Recognition of a Sulfolobales toxin by a nanobody

A surface that mixes hydrophobic and charged side chains poses a double problem: a binder must cover the oily patches without stripping water from charges it cannot pair. The mostly helical site on this toxin from Sulfolobales is such a surface, and the binder is a nanobody (VHH). All structures and changes in binding described here come from prediction, not measurement.

Target sequence: MVCEKWELKFMFRKRINDLEELSEFLASEFPHEEVVMLIFDKLYLLREDPKKYAREKLKNQTDKDGRPLFSIEVTGDIRIIYSFDSKGCTVFIWRIGKHKKAYRF

Starting nanobody: EVQLVESGGGVVQPGGSLRLSCAASGFSISGYFMSWVRQAPGKGPEWVSYISEGGILIRYADSVKGRFTISRDNSKNTLYLQMNSLRPEDTALYYCAKPGGLELLKRRNLSSQGTLVTVSS

Computed backbone of the complex, before any changes:
Amino acid sequence: MVCEKWELKFMFRKRINDLEELSEFLASEFPHEEVVMLIFDKLYLLREDPKKYAREKLKNQTDKDGRPLFSIEVTGDIRIIYSFDSKGCTVFIWRIGKHKKAYRF
Amino acid sequence: EVQLVESGGGVVQPGGSLRLSCAASGFSISGYFMSWVRQAPGKGPEWVSYISEGGILIRYADSVKGRFTISRDNSKNTLYLQMNSLRPEDTALYYCAKPGGLELLKRRNLSSQGTLVTVSS
């Protein structure tokens, strides 16, 4: 069984309920409009296929439920950190921000 | 086969207007946010605008805010860019794209030819 469509869930402390709220949140965190557009561009690729577009699987790092963490590059220094569940066809977005050596969630 | 065909470019004087169209085939644009990107001669690709699936979220590059208007007509499977108050620095080859298109243009992997806009006095 393969997922035809993936649902995005944002695991931020601030709850994000729709695209307008996401846009406002990202605009507050990233003042340059091009960066916000690039973040949306990558999020939609993850909706299509979270395995295909990964920059890397983060070695020995998992989310709070034990799922492997992955990254996708937005810019040279901005990453989206995510995990996914193929049974529920869900991509969990844990962080959008500058690259780090290790992540804790 | 997935195709995006841009049209409506041309030569105009500064201050003029053009309306670009992007006809999609082989997929429905209704499931995607869509964008316009451009590449000026001798320069790297630049994002111009995007519009969400439902048309509720619309964003523009600072360089075009207030002058350009993106829209979509999902029933015609077509994306539009109304360009007003054109400036010489808007001269570029314009492409429409589904998600991932700016990266494809940077790698010269877009399959469409774009539509050329030339703004000169």

Residues are numbered sequentially along each chain, not by an antibody scheme. Each round mutates the template, the best design so far, and is judged against it.

Round 1 combines F33V, G100Y and L102V, and ranks far worse. In the template, binder F33 lies against target F40 and Y44, the G100 backbone hydrogen-bonds to target D41, and L102 grazes target M37 and L38. Valine may be too short to reach the aromatic pair, but the variant cannot be placed reliably, so its contacts are unknown.

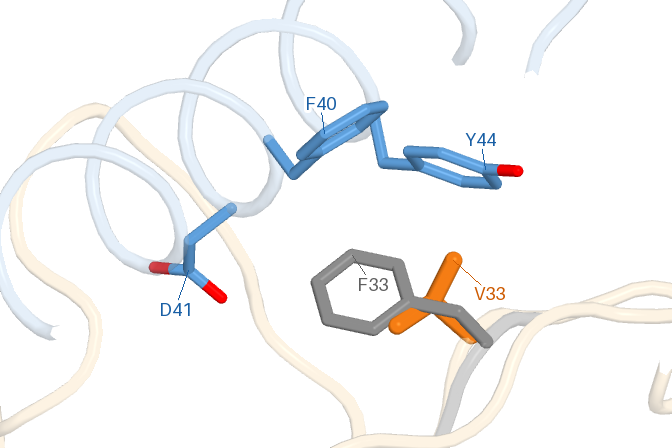
F33V overlaid on the template's pose near target F40, D41 and Y44, with the old side chain gray, the new one orange and target residues blue. The close-ups each come from a single predicted structure, whose polar contacts are dashed; the text follows the consensus of the predictions, so the two can differ.

In round 2, F33E, R59Y and G100Y are predicted to be severely damaging. Binder R59 normally hydrogen-bonds to target S23 and forms a salt bridge with target E33. No dependable complex emerges, possibly because tyrosine cannot replace that charge and glutamate brings an acid close to target D41.

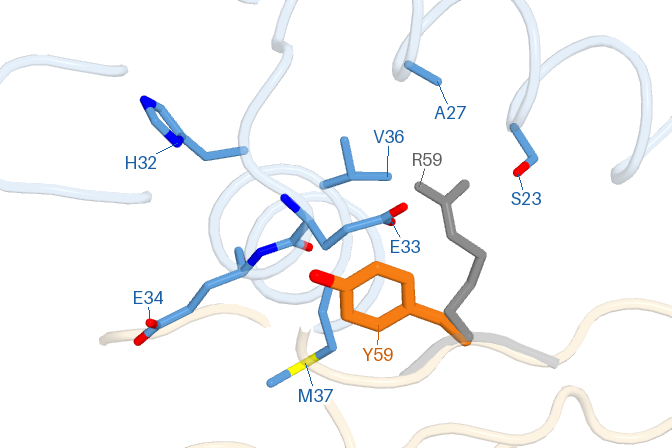
R59Y overlaid on the template's pose, with target S23, E33, E34 and V36.

Round 3 introduces Y50R, L57I, R59W and G100N, and scores far below the template. Binder Y50 had covered target M37 and F40, while L57 rested on target L19, E20 and S23. A charge over the first patch and altered branching at the second could both disturb packing, though the new arrangement is unresolved.

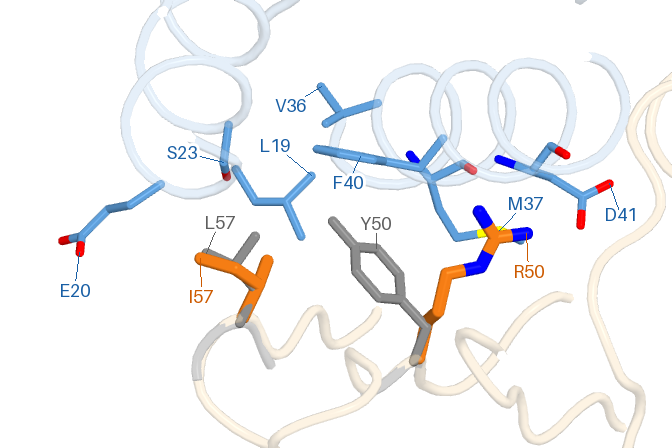
L57I and Y50R superimposed on the template, with target L19, S23, M37 and F40.

With F33I, R59S and G100R, round 4 is far less likely to bind, by the model, and finds no clear orientation. Isoleucine stays hydrophobic but offers target F40 and Y44 no ring, while serine lacks the reach and charge to pair with target E33. Either loss could contribute.

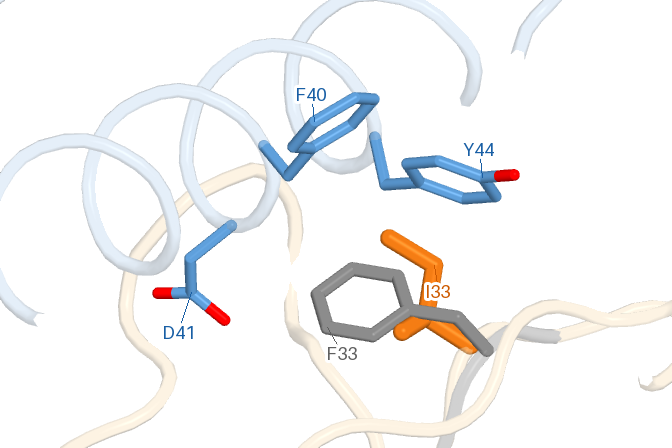
F33I in the template's pose, beside target F40, D41 and Y44.

Round 5 makes F33Y, Y50F, E53I and P99K, and comes out far behind in the prediction. Binder E53 had hydrogen-bonded to target Y44 and paired with target R47, and both E53 and P99 leaned on that tyrosine. The complex is now uncertain. Removing the acid and the rigid proline seems more drastic than adding or deleting a ring hydroxyl, but the effects cannot be separated.

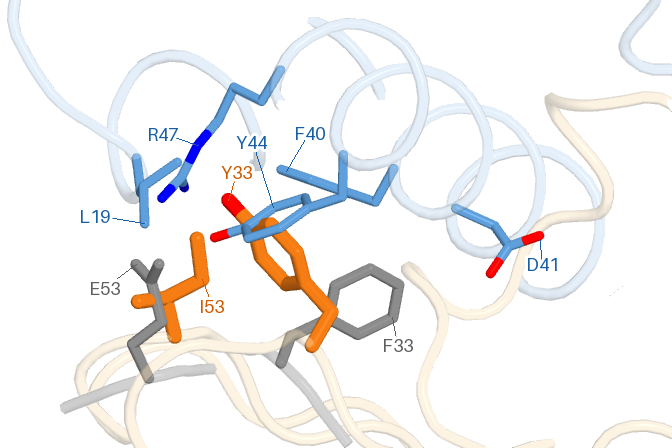
F33Y and E53I overlaid on the template, with target L19, F40, Y44 and R47.

E53W, L57M and R59K, in round 6, rank far worse and leave the docking undefined. Tryptophan cannot supply the salt bridge to target R47. Lysine retains a positive charge, but may not span target S23 and E33 as arginine's broad guanidinium group does.

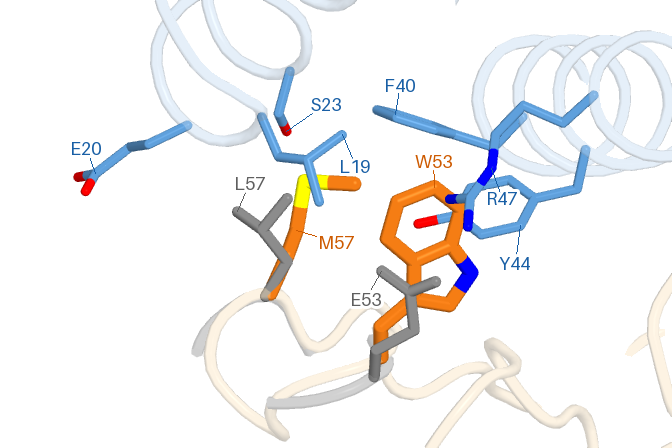
E53W and L57M in the template's pose, with target L19, S23, Y44 and R47.

Round 7 carries F33D, Y50I, R59Y and G100Y, and scores far below the template. Both binder rings that touched target F40 are gone, one replaced by an acid that is costly to bury. Poorer hydrophobic cover may be why the model settles on no placement.

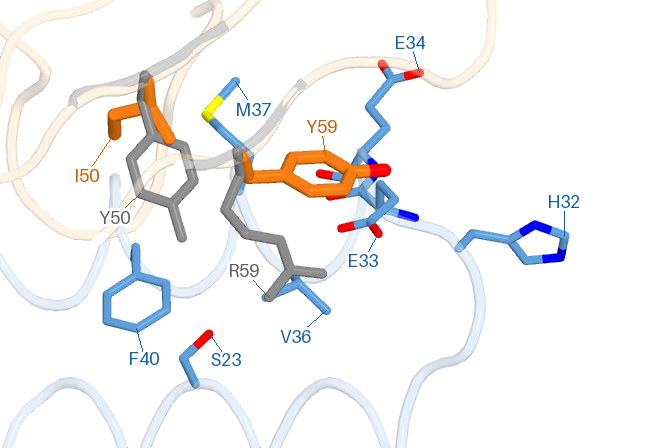
R59Y and Y50I superimposed on the template, with target S23, E33, M37 and F40.

In round 8, F33I, R59A and G100L are predicted to be strongly damaging, with no trustworthy complex. The new side chains are all nonpolar, yet alanine forfeits the polar links to target S23 and E33. Leucine may also restrict the binder backbone where glycine bonded to target D41.

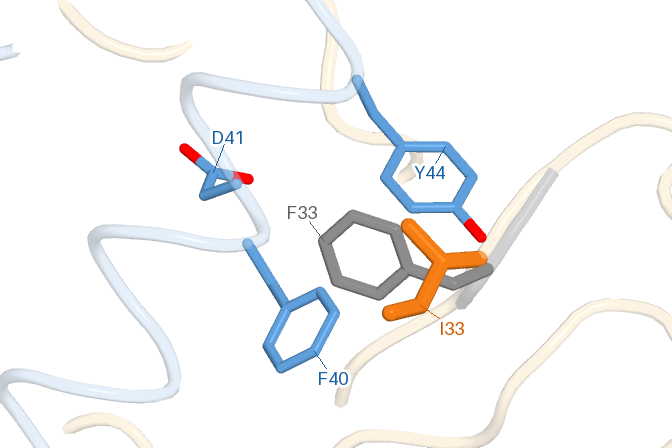
F33I overlaid on the template, near target F40, D41 and Y44.

Round 9, with G31T, R59H and P99R, falls far behind in the prediction and yields no reliable contacts. Binder G31 had only brushed target R47, so the likelier costs are the loss of proline against target Y44 and a short, mostly neutral histidine facing target E33.

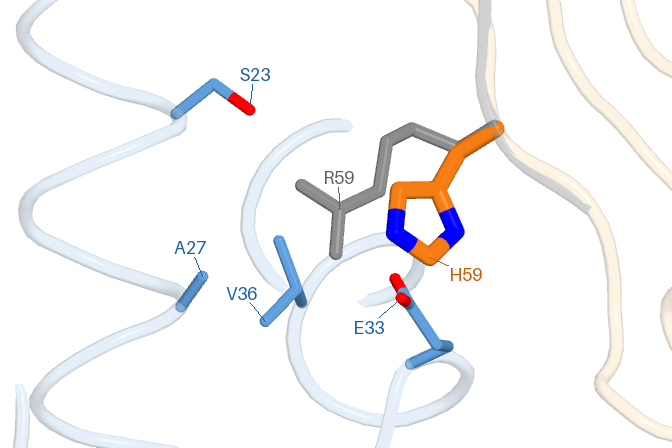
R59H in the template's pose, with target S23, A27, E33 and V36.

Round 10 brings Y50F, G100R and G101N, and ranks worse, though less severely than earlier variants. Its placement is still doubtful. Phenylalanine preserves a ring for target M37 and F40, so suspicion falls on replacing two flexible binder glycines beside target D41, although neither is tested alone.

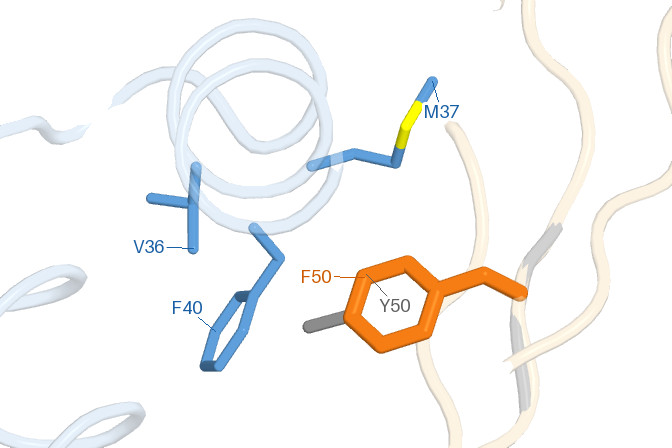
Y50F superimposed on the template, with target V36, M37 and F40.

L57I, R59W, G100T and L102E make round 11 much less likely to bind, by the model. The salt bridge to target E33 is no longer possible, and an acid replaces leucine near hydrophobic target M37 and L38. Without a credible complex, these remain plausible causes only.

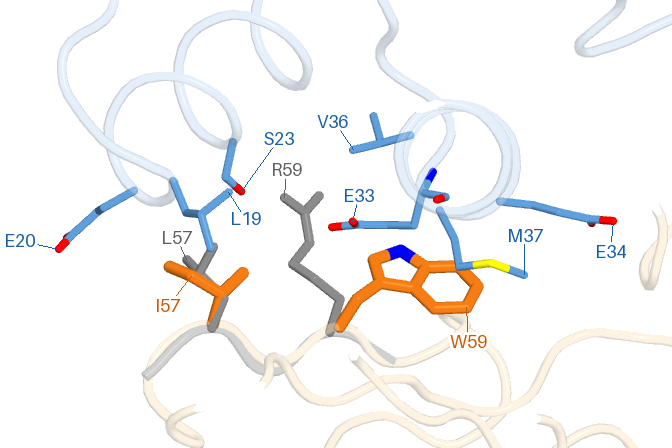
L57I and R59W overlaid on the template, with target L19, S23, E33 and M37.

Round 12 combines G31W, Y50Q and L102Y, and ranks better. Binder W31 makes a backbone hydrogen bond with target R47, which glycine scarcely reached. Q50 gives up tyrosine's contact with target F40, but stays against target M37 and hydrogen-bonds to its backbone. Y102 settles onto target L38. Elsewhere, binder W47 trades target E33 for L38 and D41, and binder R59 gains target V36. Firming up marginal contacts probably helps, though the credit is shared. All three mutations enter the template.

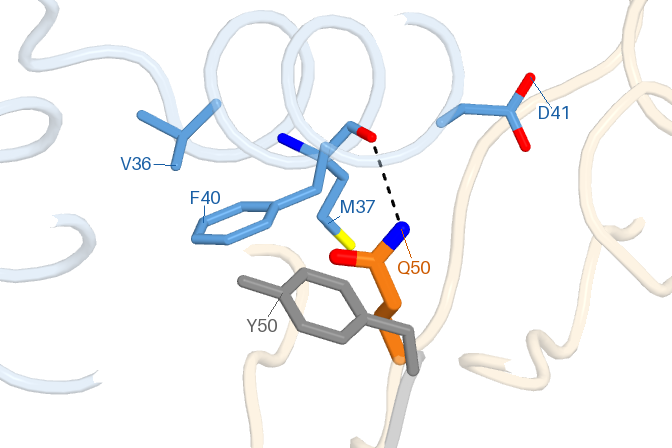
Y50Q with target V36, M37, F40 and D41.

In round 13, F33W, P99Y and E103Y score far below the new template and cannot be docked with confidence. Binder F33 had fitted against target L19, F40 and Y44, with P99 also meeting that tyrosine, so two larger rings may crowd the area. E103Y additionally removes the acid paired with target K42.

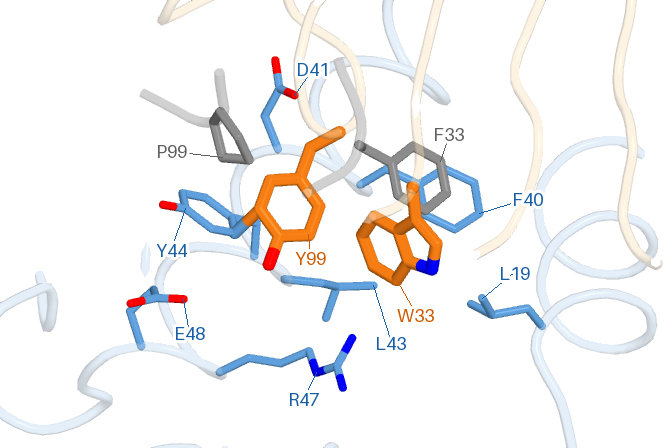
F33W and P99Y with target L19, F40, D41 and Y44.

Round 14 makes E53D, I56A, G101Q and R107K, a set predicted to be advantageous. The shorter D53 keeps the hydrogen bond and packing with target Y44 and the salt bridge to target R47. Binder positions 56 and 101 have no lasting contact before or after. R107 had been near target R55, whereas K107 has no steady partner, which may relieve repulsion.

Elsewhere, binder K98 gains a salt bridge to target E48, P99 meets target D41, and Y102 hydrogen-bonds to target E34. These gains may outweigh the packing lost by binder W47, L57 and K65 against target E34, L19 and E33, respectively. The four mutations are carried forward.

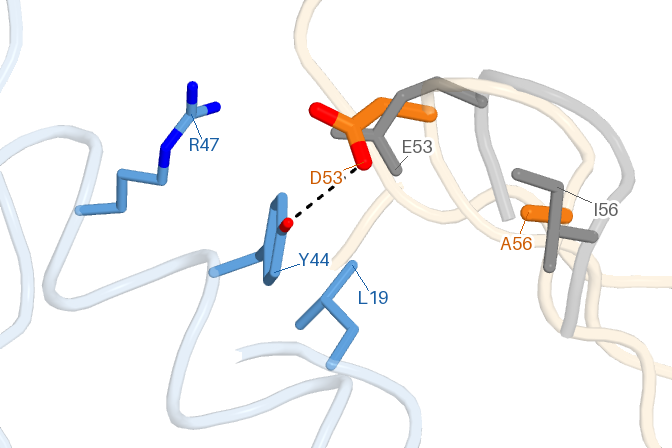
E53D and I56A with target L19, Y44 and R47.

S30G, G54D and N109R put round 15 ahead in the prediction, and join the template. None of these binder positions touches the target consistently, before or after, so the contacts do not explain the gain.

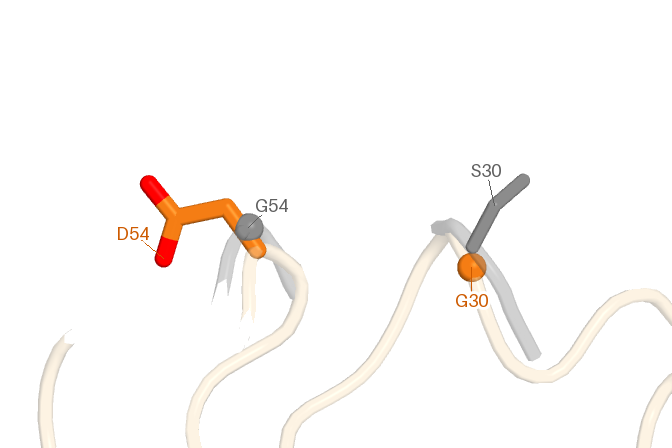
S30G and G54D, with no target residue near enough to be drawn.

Round 16 introduces F33R, D53E and R59L, and ranks worse. Binder R33 still lies on target F40 and Y44 but loses target L19. L59 covers target V36 and M37 while giving up the polar bonds to target S23 and E33, and binder E53 reproduces the contacts of D53. Target E33 finds a new partner in binder K65, but also sits near the like-charged binder D62. Binder W31 leaves target E4, and both Q50 and P99 lose their links to target D41. Added packing, including binder W47 on target E34, apparently fails to compensate.

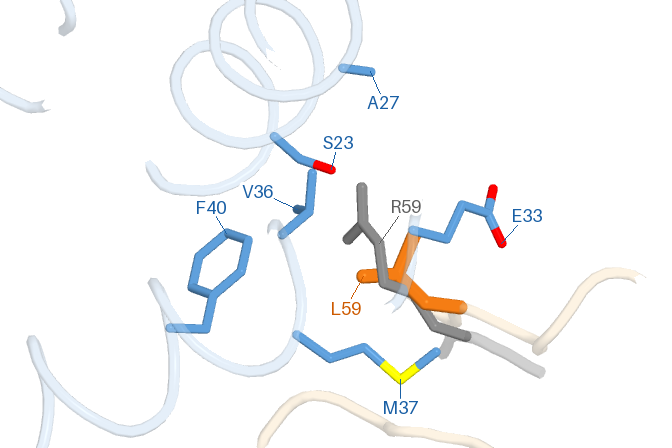
R59L with target S23, E33, V36 and M37.

With F33Y, R59Y, G100K and Y102G, round 17 scores far below the template and has no well-defined complex. Glycine removes the side chain that covered target E34, M37 and L38 and hydrogen-bonded to the first, and position 59 again loses its charge. Binder G100 only skims target D41 and L45 in this template, so any cost there may lie in crowding or loop shape.

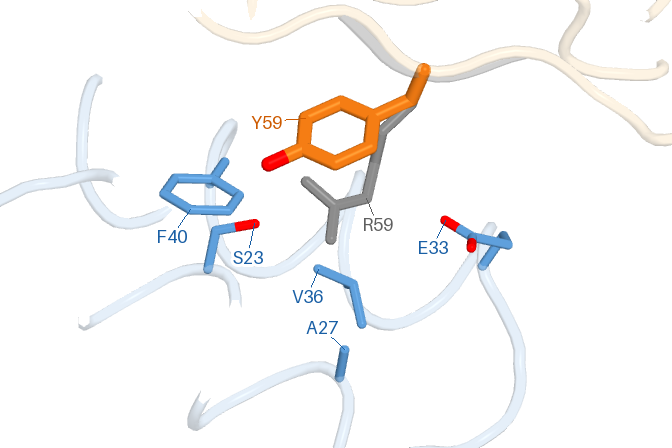
R59Y overlaid on the template, with target S23, E33, V36 and F40.

The best design is that of round 15, which ranks far better than the start and carries S30G, G31W, Y50Q, E53D, G54D, I56A, G101Q, L102Y, R107K and N109R.

Final nanobody: EVQLVESGGGVVQPGGSLRLSCAASGFSIGWYFMSWVRQAPGKGPEWVSQISDDGALIRYADSVKGRFTISRDNSKNTLYLQMNSLRPEDTALYYCAKPGQYELLKKRRLSSQGTLVTVSS

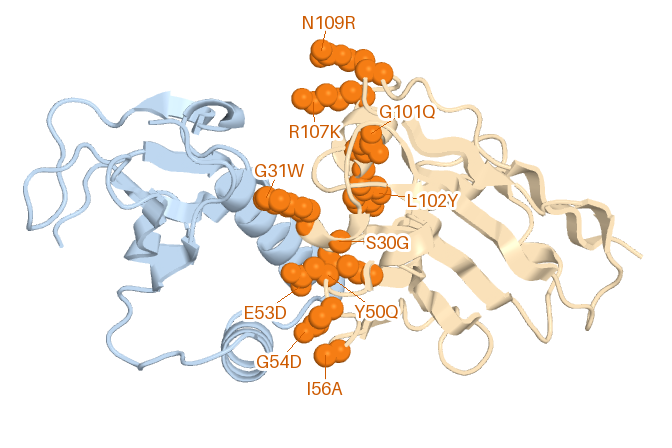
The whole final complex, with the target pale blue, the binder pale orange and side chains that differ from the start as orange spheres.

The predictions favor a hydrophobic center bordered by matched charges. Binder F33 covers target L19, F40 and Y44, supported by W47 on target M37 and P99 on target D41 and L45. Around them, the favored design has an acid at 53 for target Y44 and R47, arginine at 59 for target S23 and E33, lysines at 98 and 106 for target E48 and E34, and glutamate at 103 for target K42. Residues that both pack and hydrogen-bond also suit the site: binder W31 by target E4, K5 and R47, Y32 by target E48, Q50 by target M37 and D41, and Y102 by target E34, M37 and L38.

The predictions argue against replacing binder F33, R59, P99 or G100, or removing the acid at 53. Every variant that does so ranks worse, although always in company with other mutations. They favor keeping these residues and building new contacts around them.